The target is a Roadblock/LC7 domain-containing protein from Streptomyces, and the sequence used here may cover just one domain of it. Its site combines a helical face rich in alanine and glycine with a neighbouring strand and loop.

Target sequence: MVPEAEAQDVLAELQRLRARVPLLSGALAASTDGLVLAHDTPGVEAEGVAALTAAALGVAIRMTDATGRSGFRELLVRGGTGYIATYAAGSSAVLTLLAEDRINVGRLHLEGRRAGTRIGELIDAALERAAHPAPPAHAPEPPTPRPGPLPRRT

The starting design is a helical minibinder of 72 residues: SLTPEEILRYRFRRVAIALFKEWRKAKATGKFKSEEEAEGFLVFILLALADRRGMTPDLLELFNELYREFVG

Predicted starting complex, target first:
Amino acid sequence: MVPEAEAQDVLAELQRLRARVPLLSGALAASTDGLVLAHDTPGVEAEGVAALTAAALGVAIRMTDATGRSGFRELLVRGGTGYIATYAAGSSAVLTLLAEDRINVGRLHLEGRRAGTRIGELIDAALERAAHPAPPAHAPEPPTPRPGPLPRRT
Amino acid sequence: SLTPEEILRYRFRRVAIALFKEWRKAKATGKFKSEEEAEGFLVFILLALADRRGMTPDLLELFNELYREFVG
């Protein structure tokens, strides 16, 4: 899971994106399996959108595989009053943007791909740190491996 | 420290509950033409989520528990 400090960094990226891109009404970063990592989605239930997006991602991935176009990059849904656009964000997450119908779609994709890349880097780095934690600030001496025969002792 | 299976079950449960809540809201606001359509959509969506993770006996049982709780 992404720690709280890293979730705040992702949230800051979402907030800057919304401030920079006119007509962007929401931004949500979620894991590919559908858990919210950070969101700025006023008036929208982020957990539900994240869960629905994960299901849609699963179908989209199957579509790319079935057509020999394997690999998810982005999905655009044009609703009756606006867009829902989901972009790959590293290996473990997606960025979903909610936009008003009059938004410039070219700019939406450009900003979404760029923000997805930045957020993906933040999330992937956080997951890598969690898998290989740094020693505490006042770290005990690292354990010295005991001398012994390799694997045969197991 | 949880096993990989325990983590998978926990994460799937959280996402599934969020989907059931969205499903209930859609049903209550008339988004489905029939009970059969509502159930079909729910089953399809939950299976799509489980497919990406691999359907295990543990996830199948959790799916059935949530289905009974939310669908009756």

On the target, Ser31 leads into a loop carrying Asp33, Gly34 and Leu35, while the helical face runs from Glu47 to Arg62. The binder meets both with its first two helices. All structures and binding changes described here are computational predictions, not measurements.

The first mutant combines Leu19Met and Glu22Ser in binder helix 1 with Leu49Trp in helix 2. Leu19 rests against the target's Ala51 and Leu52, Glu22 against its Gly48, and Leu49 against its Ala54 and Ala55. Swapped into the starting design, these changes are predicted to impair binding severely. No reliable bound arrangement emerges. Tryptophan may be too bulky for this close approach between helices, but any of the three swaps could be responsible.

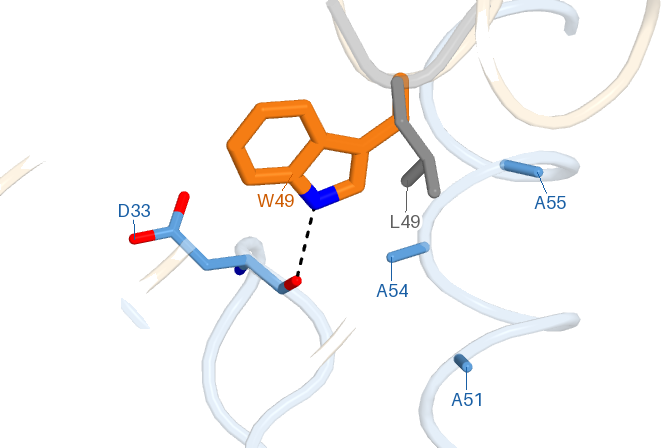
Leu49Trp is shown with the old side chain in gray, the new one in orange, and target residues Asp33, Ala51, Ala54 and Ala55 in blue. Here and below, any dashes link polar atoms that lie close in one sampled model; the text follows the consensus of the predictions, so the two can differ.

Leu8Lys puts a charge at a helix 1 position with no lasting target contact. After this swap, the binder is expected to bind about as before. The lysine also stays clear of the target. Binder Arg52 loses its hydrogen bond to the target's Thr32 backbone, and binder Arg53 its salt bridge to target Asp33, apparently at little cost. The starting design stays.

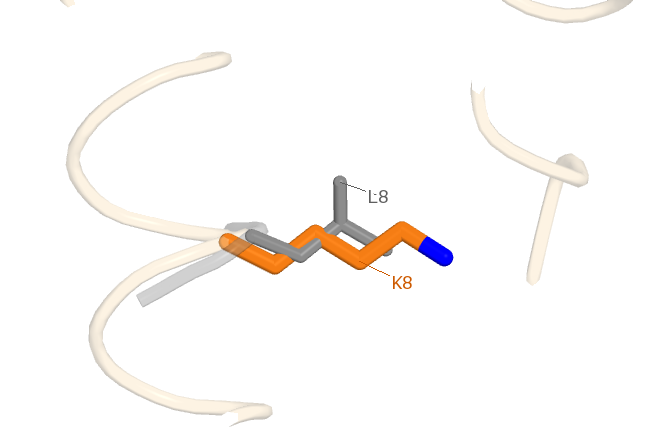
Leu8Lys is shown with no target residue near enough to draw.

The next mutant makes three swaps along helix 1: Arg11Val, Ala18Gln and Leu19Glu. Arg11 hydrogen-bonds to the target's Ser31, forms a salt bridge with its Asp33 and lies against its Leu35. Ala18 touches target Glu47, and Leu19 covers target Ala51 and Leu52. With these swaps, the complex is predicted to form far less readily. The binder cannot be placed with confidence. Plausibly, valine gives up the polar links to the loop while glutamate brings a charge onto a nonpolar patch, though their effects are not separated.

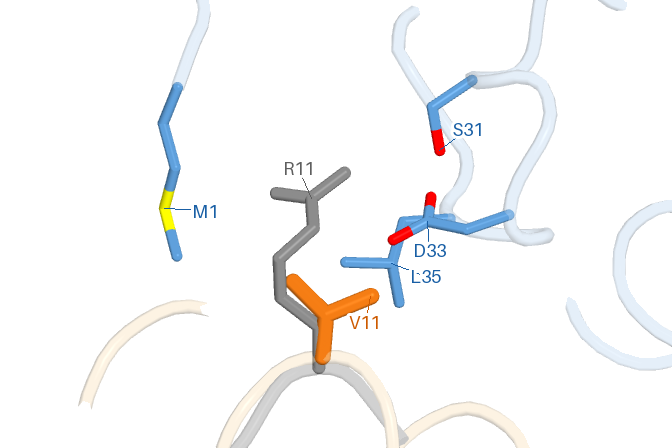
Arg11Val is laid onto the earlier design's pose, beside target Ser31, Asp33 and Leu35.

Leu60Ile changes the branching of a helix 3 side chain that does not engage the target. The predicted call is no real difference. Isoleucine makes no steady contact either, and although binder Phe44 leaves target Val59, that contact seems dispensable. The swap is not kept.

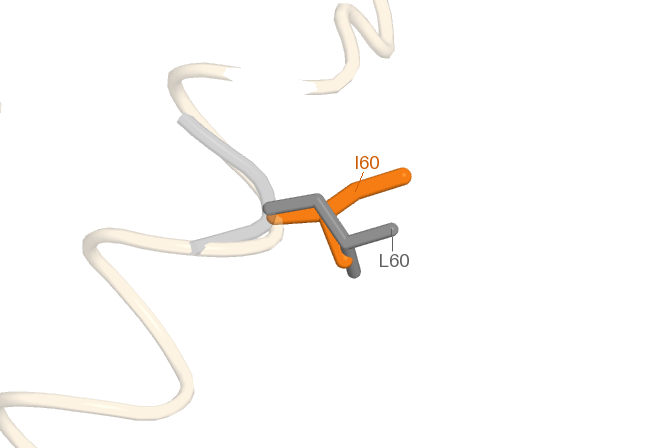
Leu60Ile is shown with the old binder laid onto the new pose and no target residue in range.

Ala50Arg replaces a small helix 2 residue that has no regular partner on the target. Put simply, it is predicted to make the binder stick more tightly. The arginine finds no partner either, but contacts around it rearrange. Binder Glu22 and Phe41 now reach target Leu52, and binder Phe44 moves from target Val59 to Ala55. Meanwhile, binder Ile45 and Leu49 let go of target Ala55 and Ala54, respectively. The benefit seems indirect, perhaps through better coverage of Leu52, and the contacts do not show how arginine causes it. This mutant becomes the best design so far.

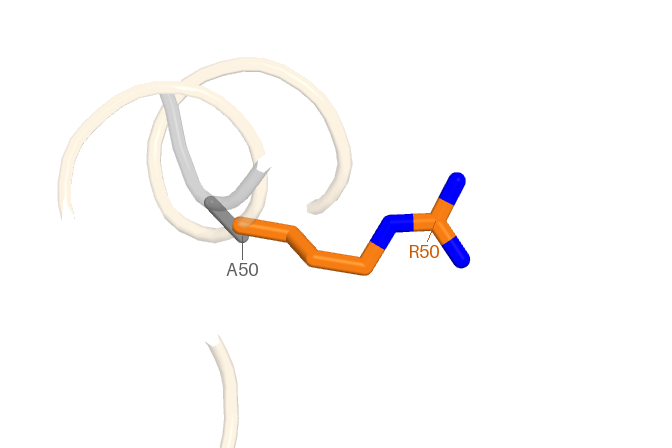
Ala50Arg is shown without target residues, as none lies close enough.

On that background come Val15Tyr, Phe44Tyr and Arg53Lys. Val15, in helix 1, nestles among the target's Gly34, Leu35 and Ala51. In helix 2, Phe44 touches target Ala55, while Arg53 lies against target Asp33 and hydrogen-bonds to its backbone. With these swaps, the modelled hold on the target loosens greatly. Tyr15 touches target Asp33, Gly34, Ala51 and Ala54 and bonds to the Ala55 backbone, and Tyr44 adds a bond to the target's Ala56 backbone. However, Lys53 makes no lasting contact, and binder Ala18 leaves target Glu47. A large ring at position 15 may spoil the close fit. Whichever swap is responsible, the new hydrogen bonds do not compensate.

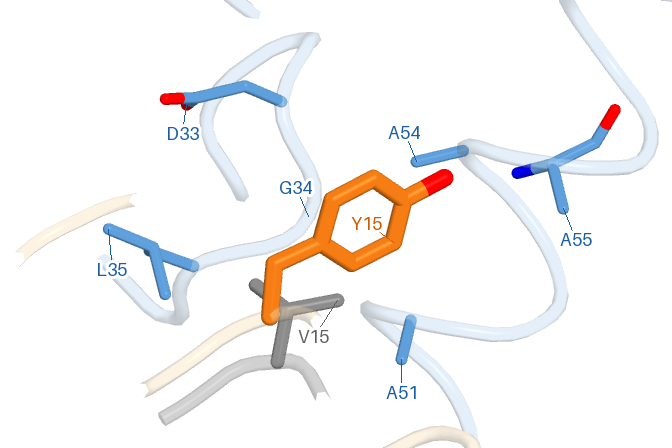
Val15Tyr is shown among target Asp33, Gly34, Leu35, Ala51, Ala54 and Ala55.

Leu46Pro alters a helix 2 residue with no steady contact across the interface. Introduced into the best design so far, it impairs predicted binding. The binder shifts, losing the salt bridge from its Asp51 to target Arg62, along with the packing of Ala18 against target Glu47 and Arg53 against target Asp33. Proline lacks the backbone hydrogen that a helix uses for bonding, so it probably distorts the scaffold without itself engaging the target.

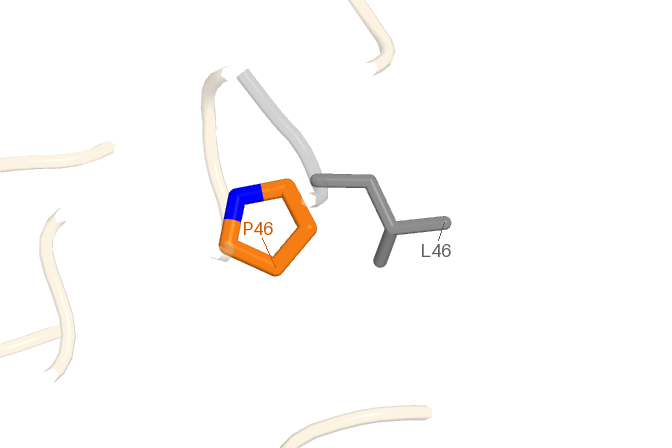
Leu46Pro is shown with the old binder laid onto the new pose and no target residue close enough to appear.

Arg52Tyr replaces a helix 2 arginine that hydrogen-bonds to the target's Thr32 backbone and leans on its Ala54. After this swap, the binder is expected to bind much more loosely. Tyrosine lies against target Thr32 and Asp33, bonding to both backbones and to the threonine side chain, but no longer touches Ala54. These contacts do not readily explain so large a loss, although a rigid ring may fit poorly between loop and helix.

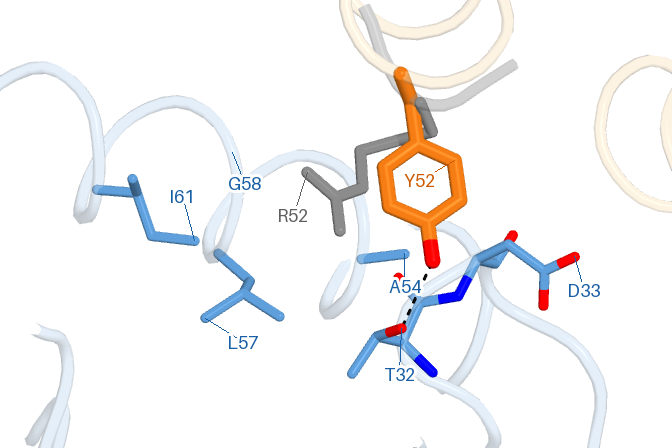
Arg52Tyr is shown with target Thr32, Asp33, Ala54, Leu57, Gly58 and Ile61.

Another mutant joins Arg14Glu and Glu22Asp in helix 1 with Phe41Val in helix 2. Arg14 lies along target Leu35, Glu22 touches target Gly48 and Leu52, and Phe41 meets that same leucine. If the binder takes these swaps, its complex is predicted to form much less readily. No dependable placement is found. Shorter side chains may leave both target leucines uncovered, and a new negative charge may suit this acidic site poorly, but neither explanation is tested alone.

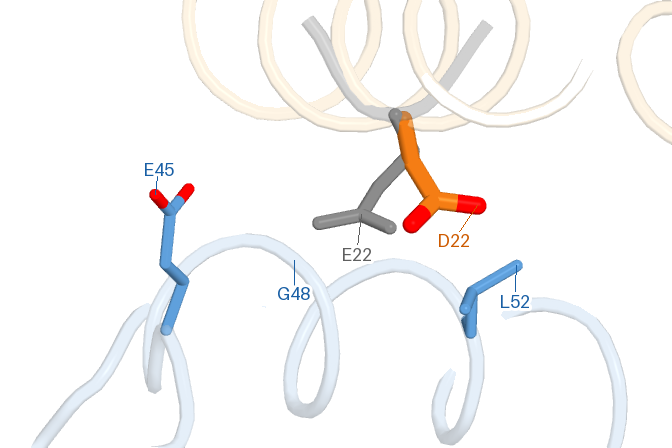
Glu22Asp is shown near target Glu45, Gly48 and Leu52.

Ala48Asp adds an acid where binder helix 2 touches target Ala55. The computed call is essentially no difference. Aspartate keeps that contact, while binder Val15 loses touch with target Ala51. The charge can perhaps remain exposed to water. The best design so far still carries only Ala50Arg.

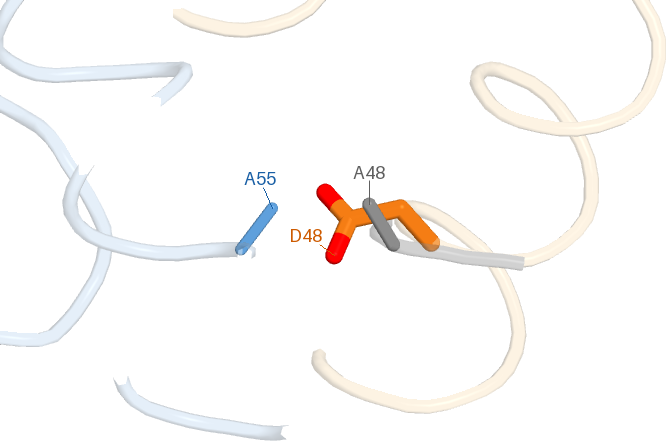
Ala48Asp is shown beside target Ala55.

Arg53Phe replaces the helix 2 arginine that rests on target Asp33 and bonds to its backbone. In short, the swap is predicted to make the binder stick more tightly. Phenylalanine gives up the hydrogen bond but stays against Asp33. This suggests that covering the loop matters more here than offering it a positive charge. Arg53Phe joins Ala50Arg in the best design so far.

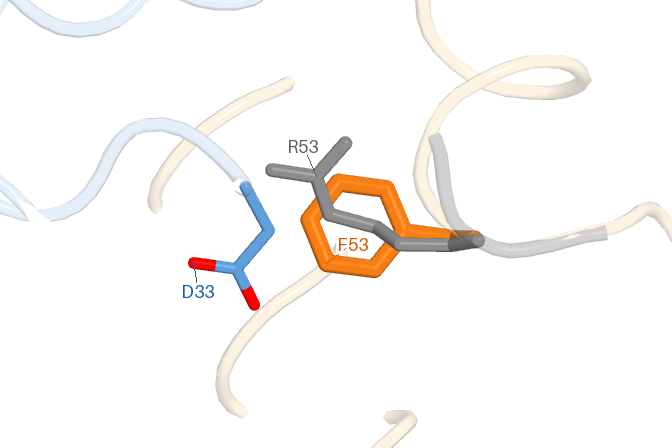
Arg53Phe is shown beside target Asp33, with the old binder laid onto the new pose.

Leu19Val, Phe44Ile and Arg52Glu come next. Leu19 covers target Ala51 and Leu52, and Phe44 meets target Ala55. Binder Arg52 now touches target Asp33 and Ala54 while bonding to the Thr32 backbone. With these swaps, the binder's predicted hold loosens sharply. Its position on the target becomes uncertain. Glutamate may be repelled by Asp33, and the two smaller hydrophobic residues may fall short of the target helix, but their shares of the loss are unknown.

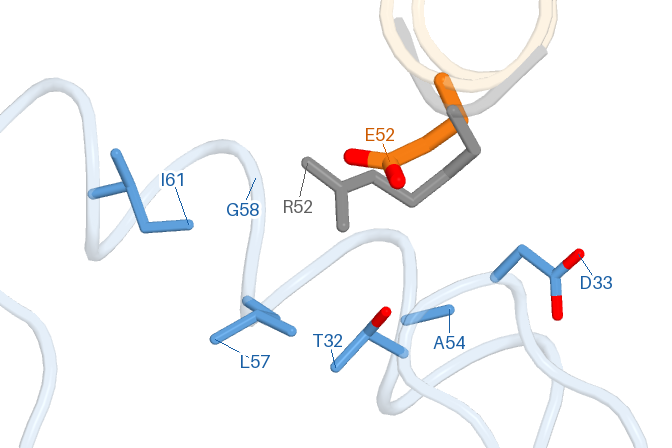
Arg52Glu is laid onto the earlier design's pose, near target residues including Thr32, Asp33 and Ala54.

Gly40Ala, Asp51Asn and Arg52Ile all fall in binder helix 2. Gly40 has no steady partner, Asp51 at this stage only grazes target Gly58, and Arg52 engages target Thr32, Asp33 and Ala54. Swapped into the best design so far, they leave predicted binding about the same. The binder shifts, and its Phe41 leaves target Leu52. Ala40 stays out of contact, Asn51 still brushes Gly58, and Ile52 touches Asp33 and Ala54 without bonding to Thr32. That hydrogen bond therefore seems optional in this combination, which is not carried forward.

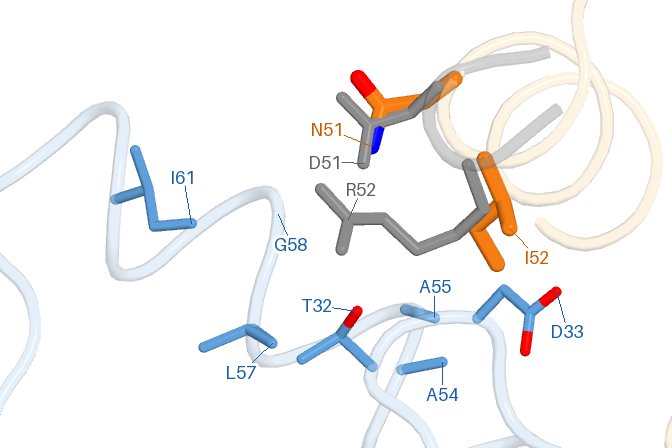
Arg52Ile and Asp51Asn are shown with target residues including Thr32, Asp33, Ala54 and Gly58.

Asp51Phe puts an aromatic ring in place of the helix 2 aspartate that skims target Gly58. After this swap, the binder is expected to bind far more loosely. The ring settles onto Gly58, but binder Ala48 leaves target Ala55, and binder Arg52 trades its packing against target Asp33 and Ala54 for a bond to the Ala54 backbone. Since asparagine is tolerated in the preceding mutant, bulk is a likelier cause than loss of charge.

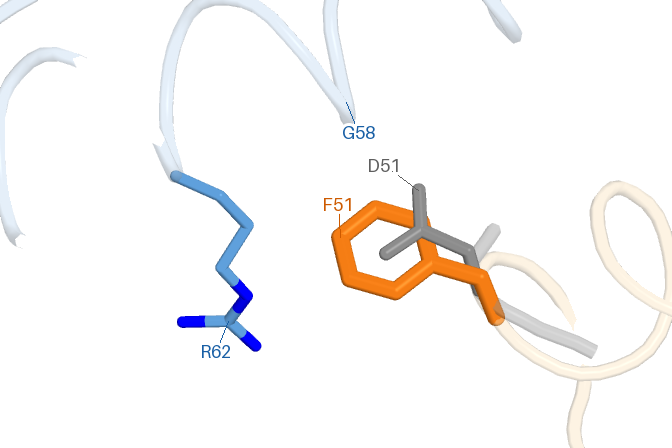
Asp51Phe is shown beside target Gly58 and Arg62.

The next mutant combines Leu19Phe, Glu22Leu and Arg52Ile. In helix 1, Leu19 touches target Ala51 and Leu52, and Glu22 touches target Gly48 and Leu52. Binder Arg52 spans target Thr32, Asp33 and Ala54. With these swaps, the complex is predicted to form more readily. Phe19 and Leu22 keep their predecessors' partners, and Ile52 keeps Asp33 and Ala54. The binder shifts so that its Phe44 reaches target Leu52 in place of Phe41, while its Ala48 leaves target Ala55. A more hydrophobic cluster around the target's Leu52 is a reasonable explanation, although no swap is isolated. All three enter the best design so far.

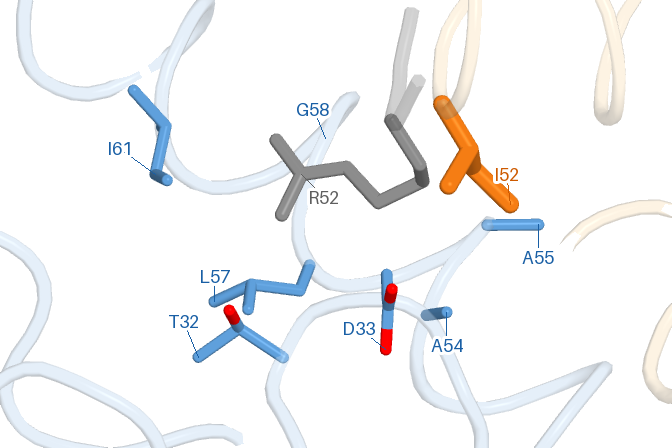
Arg52Ile is shown with target residues including Thr32, Asp33, Ala54 and Ala55.

Arg11Ile replaces the helix 1 arginine that bonds to the target's Ser31, pairs with its Asp33 and lies along its Leu35. The predicted call is much worse. No convincing bound arrangement remains. Isoleucine can supply neither the hydrogen bond nor the salt bridge, and because this swap is made alone, it supports the view that Arg11 anchors the binder at the loop. The arginine stays.

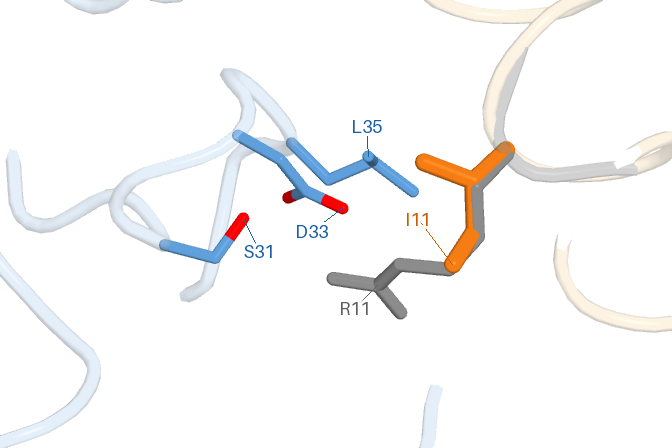
Arg11Ile is laid onto the earlier design's pose, next to target Ser31, Asp33 and Leu35.

Lys25Asn changes a helix 1 residue with no persistent target contact. Put simply, the binder is predicted to stick much as before. Asparagine forms no steady contact either, so the position probably contributes little to the interface, and the swap is not kept.

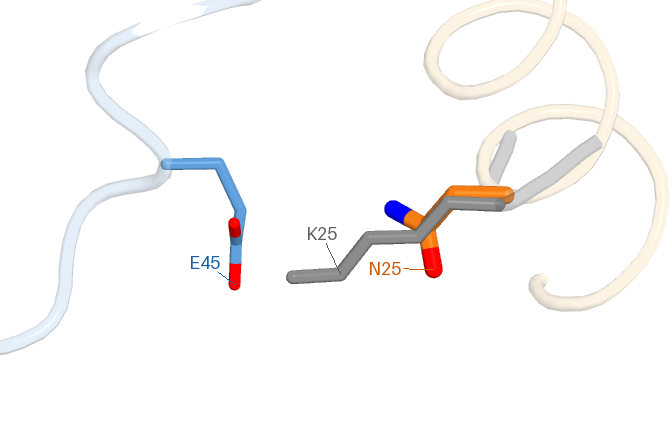
Lys25Asn is shown near target Glu45.

The best design overall carries Leu19Phe, Glu22Leu, Ala50Arg, Arg52Ile and Arg53Phe. It is predicted to bind far better than the starting design, with a confidently modelled interface.

Final sequence: SLTPEEILRYRFRRVAIAFFKLWRKAKATGKFKSEEEAEGFLVFILLALRDIFGMTPDLLELFNELYREFVG

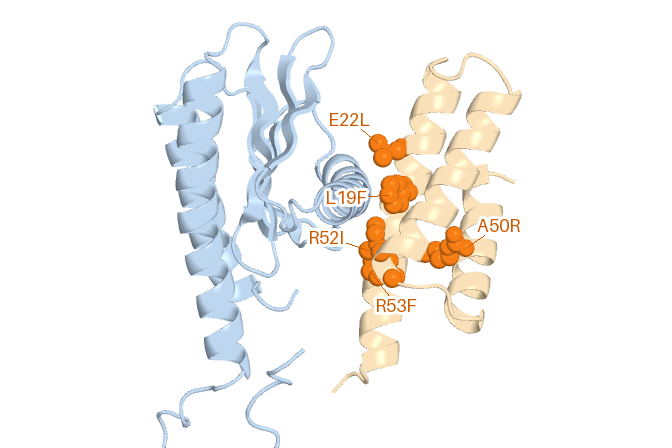
The whole final complex is shown with the target in pale blue, the binder in pale orange, and side chains that differ from the start as orange spheres.

The predictions favor a binder with a polar anchor and closely fitted, mostly hydrophobic packing. The anchor is Arg11, which engages the target's Ser31, Asp33 and Leu35. Nearby, binder Arg14 also covers Leu35, while compact Val15 and Ala18 sit close against the target, though these three are changed only in combinations. Binder Phe19, Leu22 and Phe44 supply nonpolar surface over the target's Gly48, Ala51, Leu52 and Ala55. Along helix 2, the predictions favor phenylalanine at 53 against target Asp33 and accept isoleucine at 52. Position 51 appears to suit a small polar residue, and its aspartate pairs with target Arg62 in the final complex. Binder Arg50 helps without a steady contact of its own.

The clearest things to avoid, by these predictions, are losing the binder's Arg11, putting proline within helix 2, and placing aromatic rings at 51 or 52. Evidence from combined swaps also cautions against acids at 14, 19 or 52, a large ring at 15, and smaller side chains around the target's Leu52. Extra hydrogen bonds are no guarantee of better predicted binding, which seems to depend more on keeping the anchor in place and both helices seated.